A binder for this DUF3870 domain-containing protein from Paenibacillus faces a mixed surface: strands and a neighboring loop where greasy side chains alternate with hydroxyl, amide and charged groups. It has to cover the former without leaving the latter short of hydrogen-bond partners. All structures and outcomes here come from computation, with nothing measured.

Target: MSGLINDISVNHNINLFENNIADYSNISNTAMFTGNARLPSGNALYEMLKVISCVIIVDLKTSTIIDASFTTLSPTANNYIRSLVIGFCLNDGFQVLAKRFDRHLHLTSKKSFIKSLEIAYQRYQDYLTEGKMKIGS

Starting binder, 70 residues: DPDDDDFDDDEDDPFAEALLVFFAQFRPISDILPRMMRTAAKKGGEITPEQVEVMERFFRQFMREFEELS

This is the structural model for those sequences.
């Protein structure tokens, strides 16, 4: 997929600013959540990967994704997928993100990217209910 | 692309394939940490011990979860 779709750029003007500049100035208020999903058979190179990993960095004070990255073979594809999630407030619910991916992401592994993000989202929800952060001690 | 369908990455490109797979698998953390370093350091370009600790924690967390993936 090329990473350039004019409709998405218009819909994400504020998000594009946040996507280009992740603000880690208050790094102690951030947490990382990951998710993994198996790739379906389809593209030869993606079949070799077998699994997609997703990392999101969340500002815990605002519940907002401030940075993200996915298993991709192309920086352009990664930047585009990242642009769909940066700035999203997780309190608005995962189905909003899933709909955004359905509408704007057109590739055979779309379900795997959505699933990886869903698992990261679930780990964020688990963090909230357990009151724990993943801290190396 | 029909031409690409005929070119499975078999034994002809084992090293290039291994490198592509390696970089793709680590891309999530290899993108995040440099961005943290660049924006956390701000003016002056120096990284505090607290920022290093957070970056080390995220790296260890990714590596643990990546190992569970495989």
């Amino acid at each position: 997929m090329s990473g350039l779709i004019n409709d998405i750029s218009v819909n994400h003007n504020i998000n594009l600013f946040e996507n280009n500049i992740a603000d880690y100035s208050n790094i102690s208020n951030t947490a990382m959540f990951t998710g993994n999903a198996r790739l379906p058979s389809g593209n030869a190179l993606y079949e070799m990967l077998k699994v997609i990993s997703c990392v999101i960095i969340v500002d815990l004070k605002t519940s907002t994704i401030i940075d993200a990255s996915f298993t991709t073979l192309s920086p352009t594809a990664n930047n585009y997928i990242r642009s769909l999630v940066i700035g999203f407030c997780l309190n608005d619910g995962f189905q909003v993100l899933a709909k955004r991916f359905d509408r704007h992401l057109h590739l055979t592994s779309k379900k795997s990217f959505i699933k990886s993000l869903e698992i990261a989202y679930q780990r964020y929800q688990d963090y909230l209910t357990e009151g724990k952060m993943k801290i190396g001690s | 692309d029909p031409d690409d369908d005929d070119f499975d990455d078999d034994e002809d490109d084992p090293f290039a394939e291994a490198l592509l797979v390696f970089f793709a698998q680590f891309r999530p953390i290899s993108d995040i940490l440099p961005r943290m370093m660049r924006t956390a350091a701000k003016k002056g370009g120096e990284i505090t011990p607290e920022q290093v600790e957070v970056m080390e924690r995220f790296f260890r967390q990714f590596m643990r979860e990546f190992e569970e993936l495989s």

The binder meets the target with its second and third helices. Every substitution is in the binder, and each mutant is built from and compared with the incumbent, the best design so far.

Binder R27, in helix 2, hydrogen-bonds to target S69 and T72, while F58, in helix 3, rests on target A31, M32 and I57. Where does R27E+F58D land relative to the incumbent?

Prediction: Far below it, with no reliable bound structure. Reversing a charge and putting a carboxylate on a greasy patch could each be responsible.

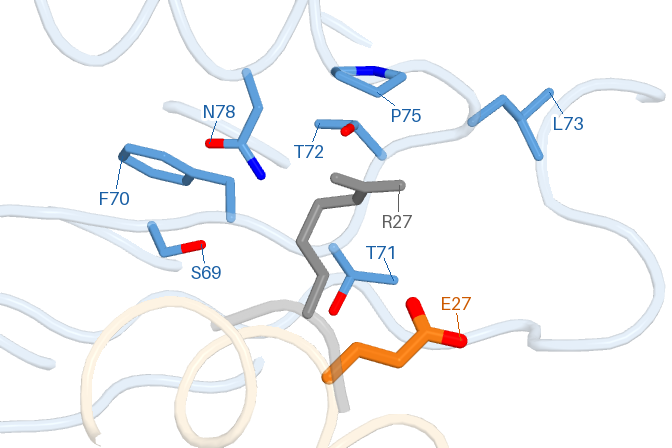
R27E near target S69, T72 and N78, with the old side chain gray, the new one orange and target residues blue. Here and below, any dashes link polar atoms that lie close in one sampled model; some don't hold up in repeat predictions, and the text doesn't count them.

Binder F58 and Q61 both touch target M32, the glutamine hydrogen-bonding to its backbone. Is F58L+Q61R a good or bad idea for binding?

Prediction: A very bad one; no dependable complex emerges. Leucine may underfill the ring's space, or arginine may fit poorly beside it.

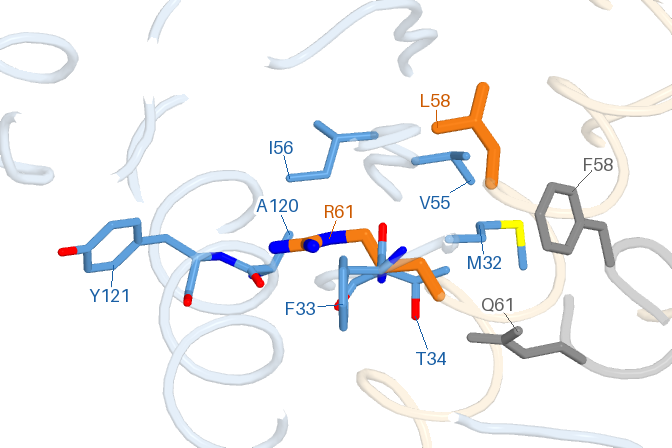
F58L+Q61R laid onto the earlier pose, near target M32, F33 and T34.

Binder M36 lies against target loop residues Y24 and I27, and R57 grazes target T30. What verdict describes the effect of M36G+R57V?

Prediction: Collapse. The model cannot place the binder confidently. Glycine probably both uncovers the loop and loosens helix 2.

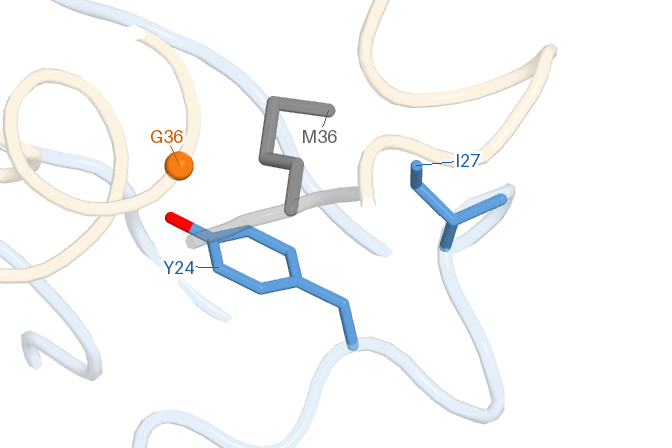
M36G laid onto the earlier pose, beside target Y24 and I27.

Next to binder R27 and its hydrogen bonds, P28 sits on target S53, V55 and S69 through T71. How does R27Y+P28I change binding?

Prediction: It erodes binding. The binder shifts, I28 keeps similar strand contacts, and Y27 merely leans on target T71. The lost arginine hydrogen bonds may matter in this arrangement.

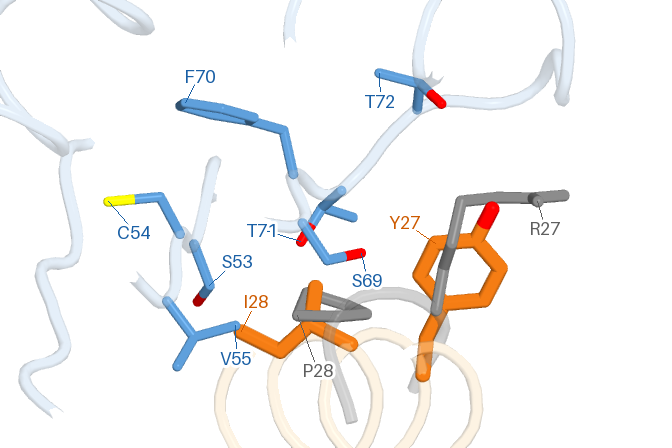
R27Y+P28I near target S53, V55, S69 and T71.

Binder E17 brushes target M48, and I32 nestles against target I57 and D67 through S69. Where does E17R+I32F rank?

Prediction: Below the incumbent. R17 settles on target M48, and F32 trades target S69 for V55. The ring may be too bulky, though the contacts show no clear cause.

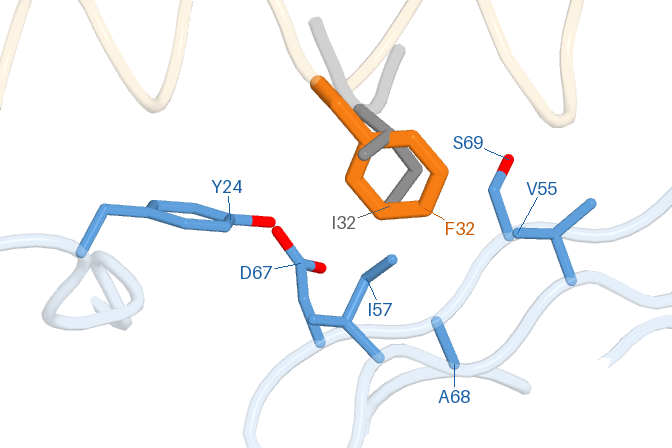
I32F among target V55, I57, D67 and A68.

Binder I29 skims target M32, whose backbone hydrogen-bonds to binder Q61. Is I29V+Q61H a good move?

Prediction: No, binding drops. V29 hardly reaches target V55, and H61 touches target M32 and T34 without the hydrogen bond. Helix 2 also loses contacts, suggesting a poorer overall fit.

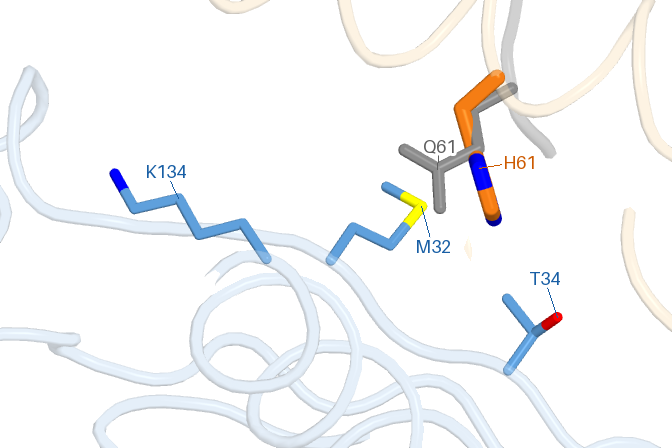
Q61H beside target M32 and T34.

Binder D31 hydrogen-bonds to target S69 and N78, and I32 covers target I57 and A68. What follows from D31V+I32R?

Prediction: Breakdown. No credible complex forms, plausibly because polar partners get a greasy neighbor while a greasy spot gets a charge.

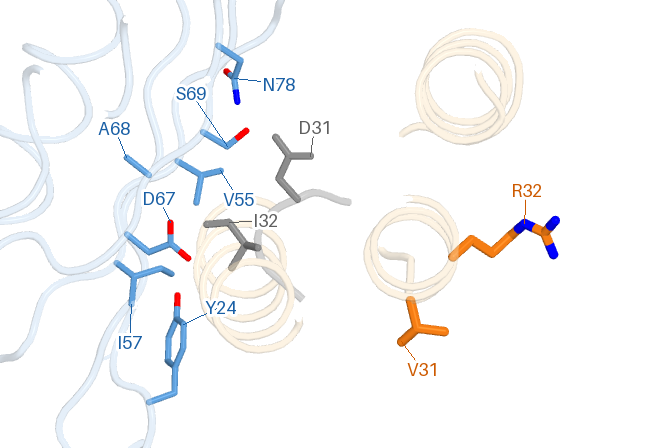
D31V+I32R laid onto the earlier pose, near target I57, S69 and N78.

Binder P2 has no lasting target contact, while F58 covers target A31, M32 and I57. What does P2L+F58W do to binding?

Prediction: It boosts binding, and this mutant becomes the incumbent. W58 keeps those partners and adds target Y24 and I27. Since L2 stays off the target, the larger ring bridging strands and loop is the likely cause.

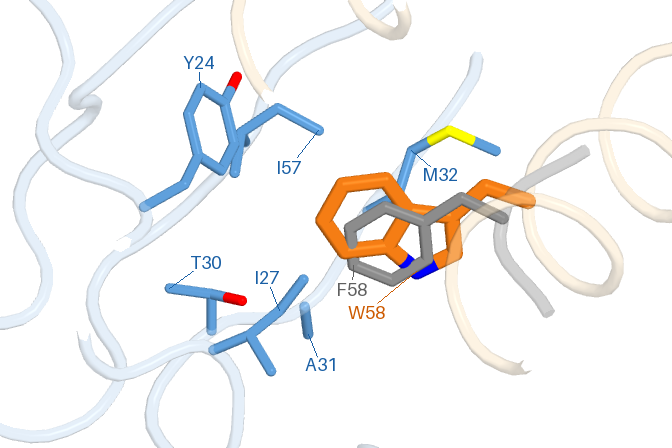
F58W among target Y24, I27, A31, M32 and I57.

Binder D31 bonds to target S69 and N78, and R35 forms a salt bridge with target D67, close to positive R82. Where does D31S+R35L land?

Prediction: Far below the incumbent. S31 holds only target S69, and L35 scarcely meets the surface. Losing the polar links probably outweighs any relief of charge repulsion.

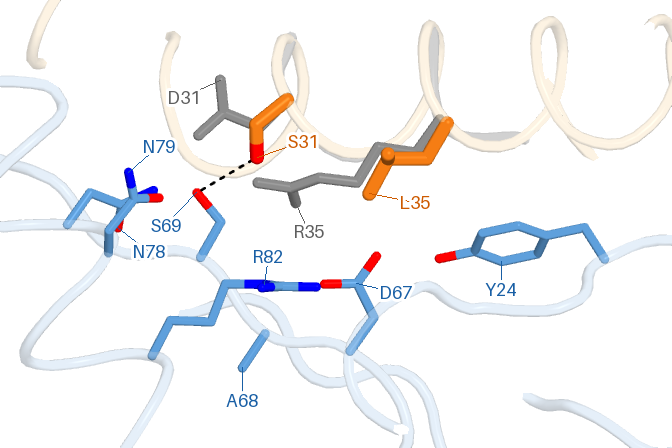
D31S+R35L near target D67, S69, N78 and R82.

Binder D3 makes no consistent contact, whereas W58 spans the target's loop and strands. Is D3M+W58V a good idea or a bad one?

Prediction: A bad one; binding drops. M3 stays free and V58 retains only target M32, supporting the inference that this hollow needs a large ring.

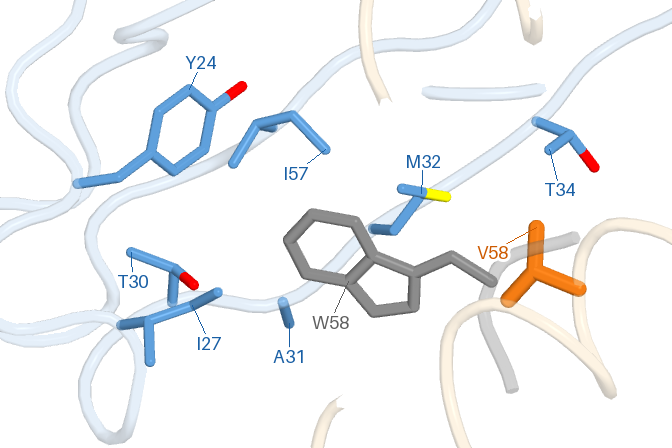
W58V near target Y24, I27, M32 and I57.

Binder R35 pairs with target D67, and E50 rests on target I27. Which word sums up R35K+E50Q?

Prediction: Collapse, with no trustworthy docking. Lysine keeps the charge but lacks arginine's broad hydrogen-bonding head, which may matter, although E50Q cannot be excluded.

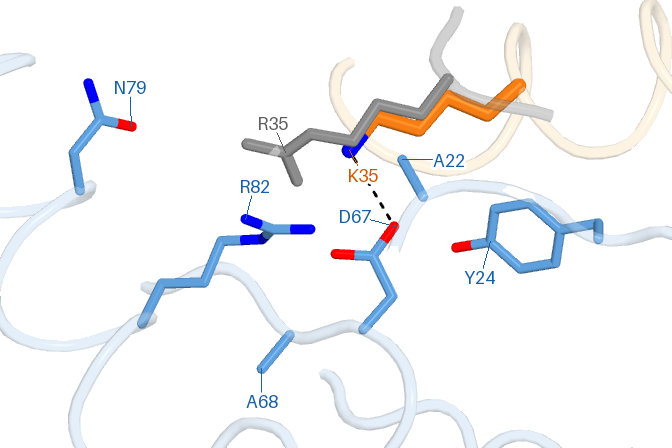
R35K near target Y24, D67 and R82.

Binder K42 has no stable partner, and Q61 bonds to the backbone of target M32. How does K42L+Q61I affect binding?

Prediction: It erodes binding severely. The binder moves, L42 stays unengaged, and I61 touches target M32 without a hydrogen bond. A greasy side chain may suit this strand's polar backbone poorly.

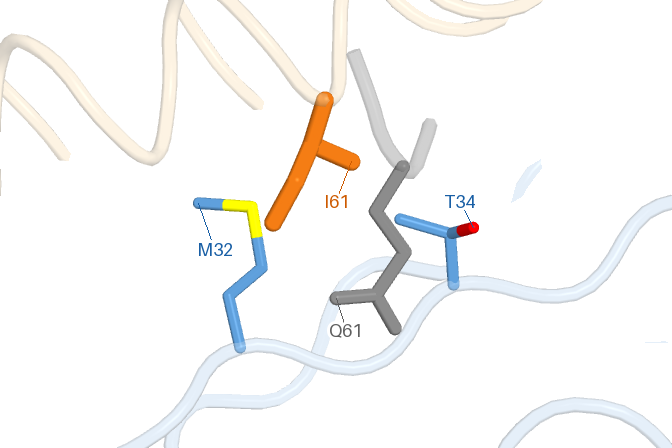
Q61I beside target M32 and T34.

Binder Q25 lightly touches target L49 and T71, while Q61 holds target M32. Where does Q25E+Q61F stand?

Prediction: Far below the incumbent. In a shifted pose, E25 hydrogen-bonds to target T34 and F61 lies against the same residue. Burying a carboxylate or losing the amide could explain it.

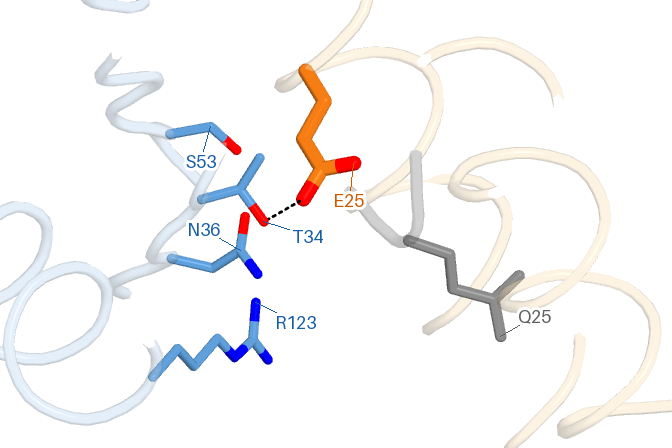
Q25E near target T34, N36 and S53, with the old binder laid onto the new pose.

Binder D3 is unengaged, and Q25 only skirts target L49 and T71. Is D3K+Q25S good or bad for binding?

Prediction: Good; affinity rises, and it takes over as incumbent. K3 finds no partner, but S25 hydrogen-bonds to target S53. The binder shifts, its E17 pairing with target R38 while its R27 lets go of target S69 and N78. The previous two mutants shift similarly, so the benefit may lie in how a small serine fits this pose.

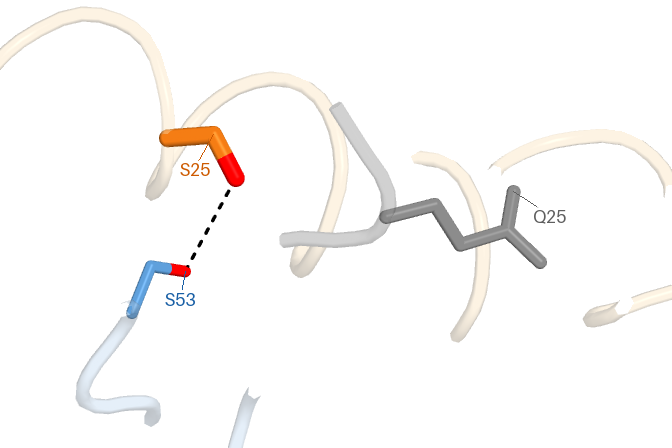
Q25S beside target S53, with the old binder laid onto the new pose.

Binder P28 sits on target S53, V55, S69 and F70, and E65 hydrogen-bonds to target T34 near R123. What is the effect of P28G+E65H?

Prediction: Negligible, so the incumbent stays. G28 gives up most of its packing, while H65 keeps a hydrogen bond to target T34. New contacts elsewhere may compensate.

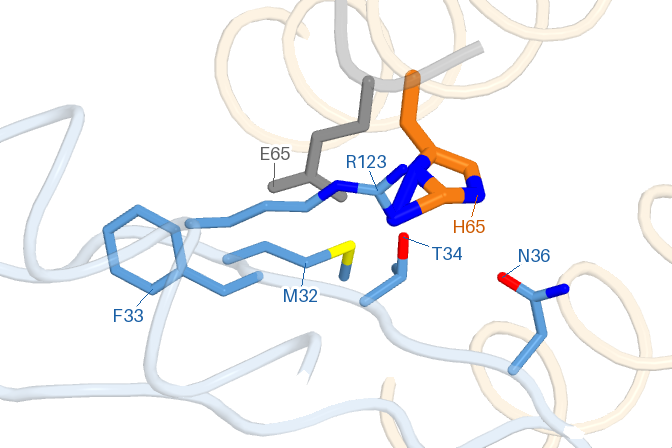
E65H near target F33, T34 and R123.

Binder A24 touches target V51 and bonds through its backbone to target T71, and P28 lies across the adjacent strands. How does A24N+P28L alter binding?

Prediction: It strengthens binding, giving a new incumbent. N24 hydrogen-bonds to target S53, T71 and the V51 backbone, and L28 adds target C54 to proline's contacts. Satisfied hydroxyls and fuller packing are both plausible reasons.

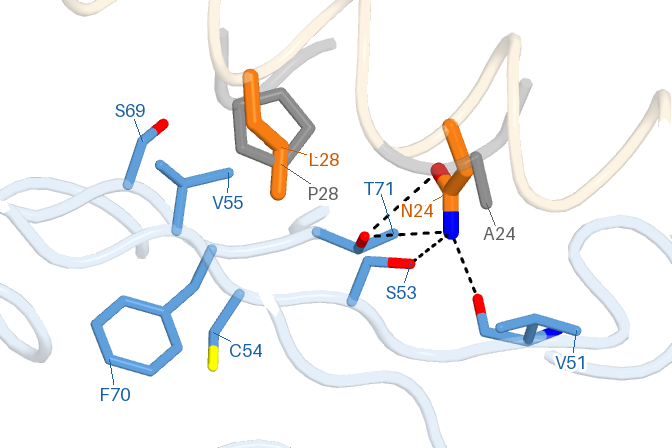
A24N+P28L among target V51, S53, C54, V55 and T71.

Binder E17 and R35 form salt bridges with target R38 and D67, respectively. Where does E17K+R35L land?

Prediction: Far below the incumbent. Both bridges vanish, L35 keeps only target Y24, and binder D31 loses target N78. Charge pairing appears important, though neither bridge is tested alone.

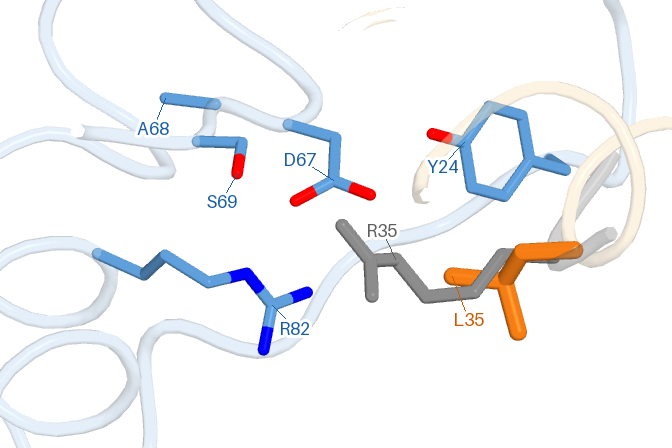
R35L near target Y24, D67 and R82.

Binder S25 now just brushes target N36, S53 and V55, and I29 rests on target M32 and V55. Is S25L+I29Q a good idea?

Prediction: No, binding falls sharply. L25 presses on target T34, and Q29 loses target V55. Leucine may crowd a tight spot, while glutamine puts an amide on a greasy one.

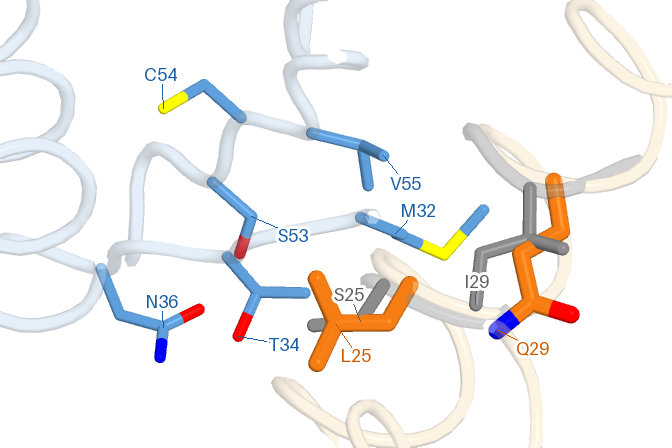
S25L+I29Q near target M32, T34 and V55.

Binder M36 covers target Y24 and I27, and R64 pairs with target E130. What word describes the result of M36K+R64E?

Prediction: Collapse. No convincing bound structure remains, perhaps because lysine brings charge to a hydrophobic patch and glutamate repels target E130.

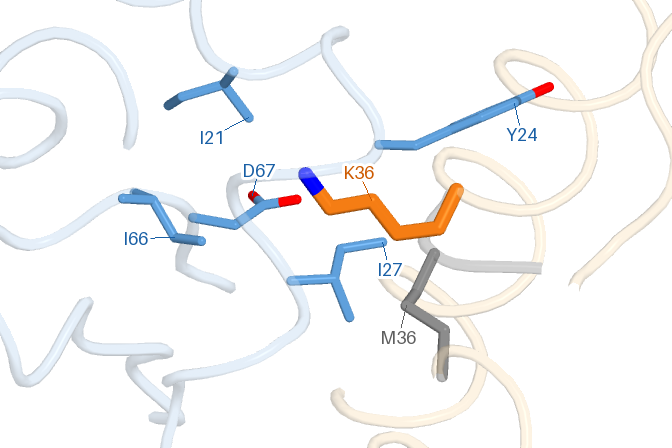
M36K near target I21, Y24 and I27.

The best design overall carries P2L+D3K+A24N+Q25S+P28L+F58W. Its interface is modelled confidently, and it is predicted to bind far better than the start.

Final binder: DLKDDDFDDDEDDPFAEALLVFFNSFRLISDILPRMMRTAAKKGGEITPEQVEVMERWFRQFMREFEELS

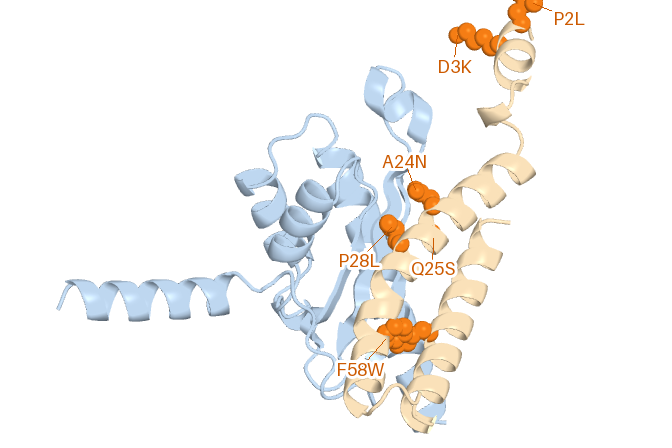
The final complex, with the target pale blue, the binder pale orange and the side chains that differ from the start as orange spheres.

What does this target want from a binder? Because substitutions come in pairs, single-position lessons are inferences. The predictions favor a hydrophobic center: tryptophan at binder position 58 between target Y24, M32 and I57, methionine at 36 against the loop, and aliphatic side chains at 28, 29 and 32 over the strands around target V55.

Around that center they favor matched polar groups: binder asparagine 24 for target S53 and T71, a small serine at 25, aspartate 31 for target S69 and N78, and arginine 35 for target D67. Binder E17 and R64 complement target R38 and E130. Every mutant replacing binder Q61 fares worse, although its final contact, with target F33, does not explain why. Position 65 appears more forgiving.

The predictions argue against charges in the hydrophobic center, smaller side chains at binder positions 36 and 58, larger ones than serine at 25, and removing or reversing the charges that form salt bridges.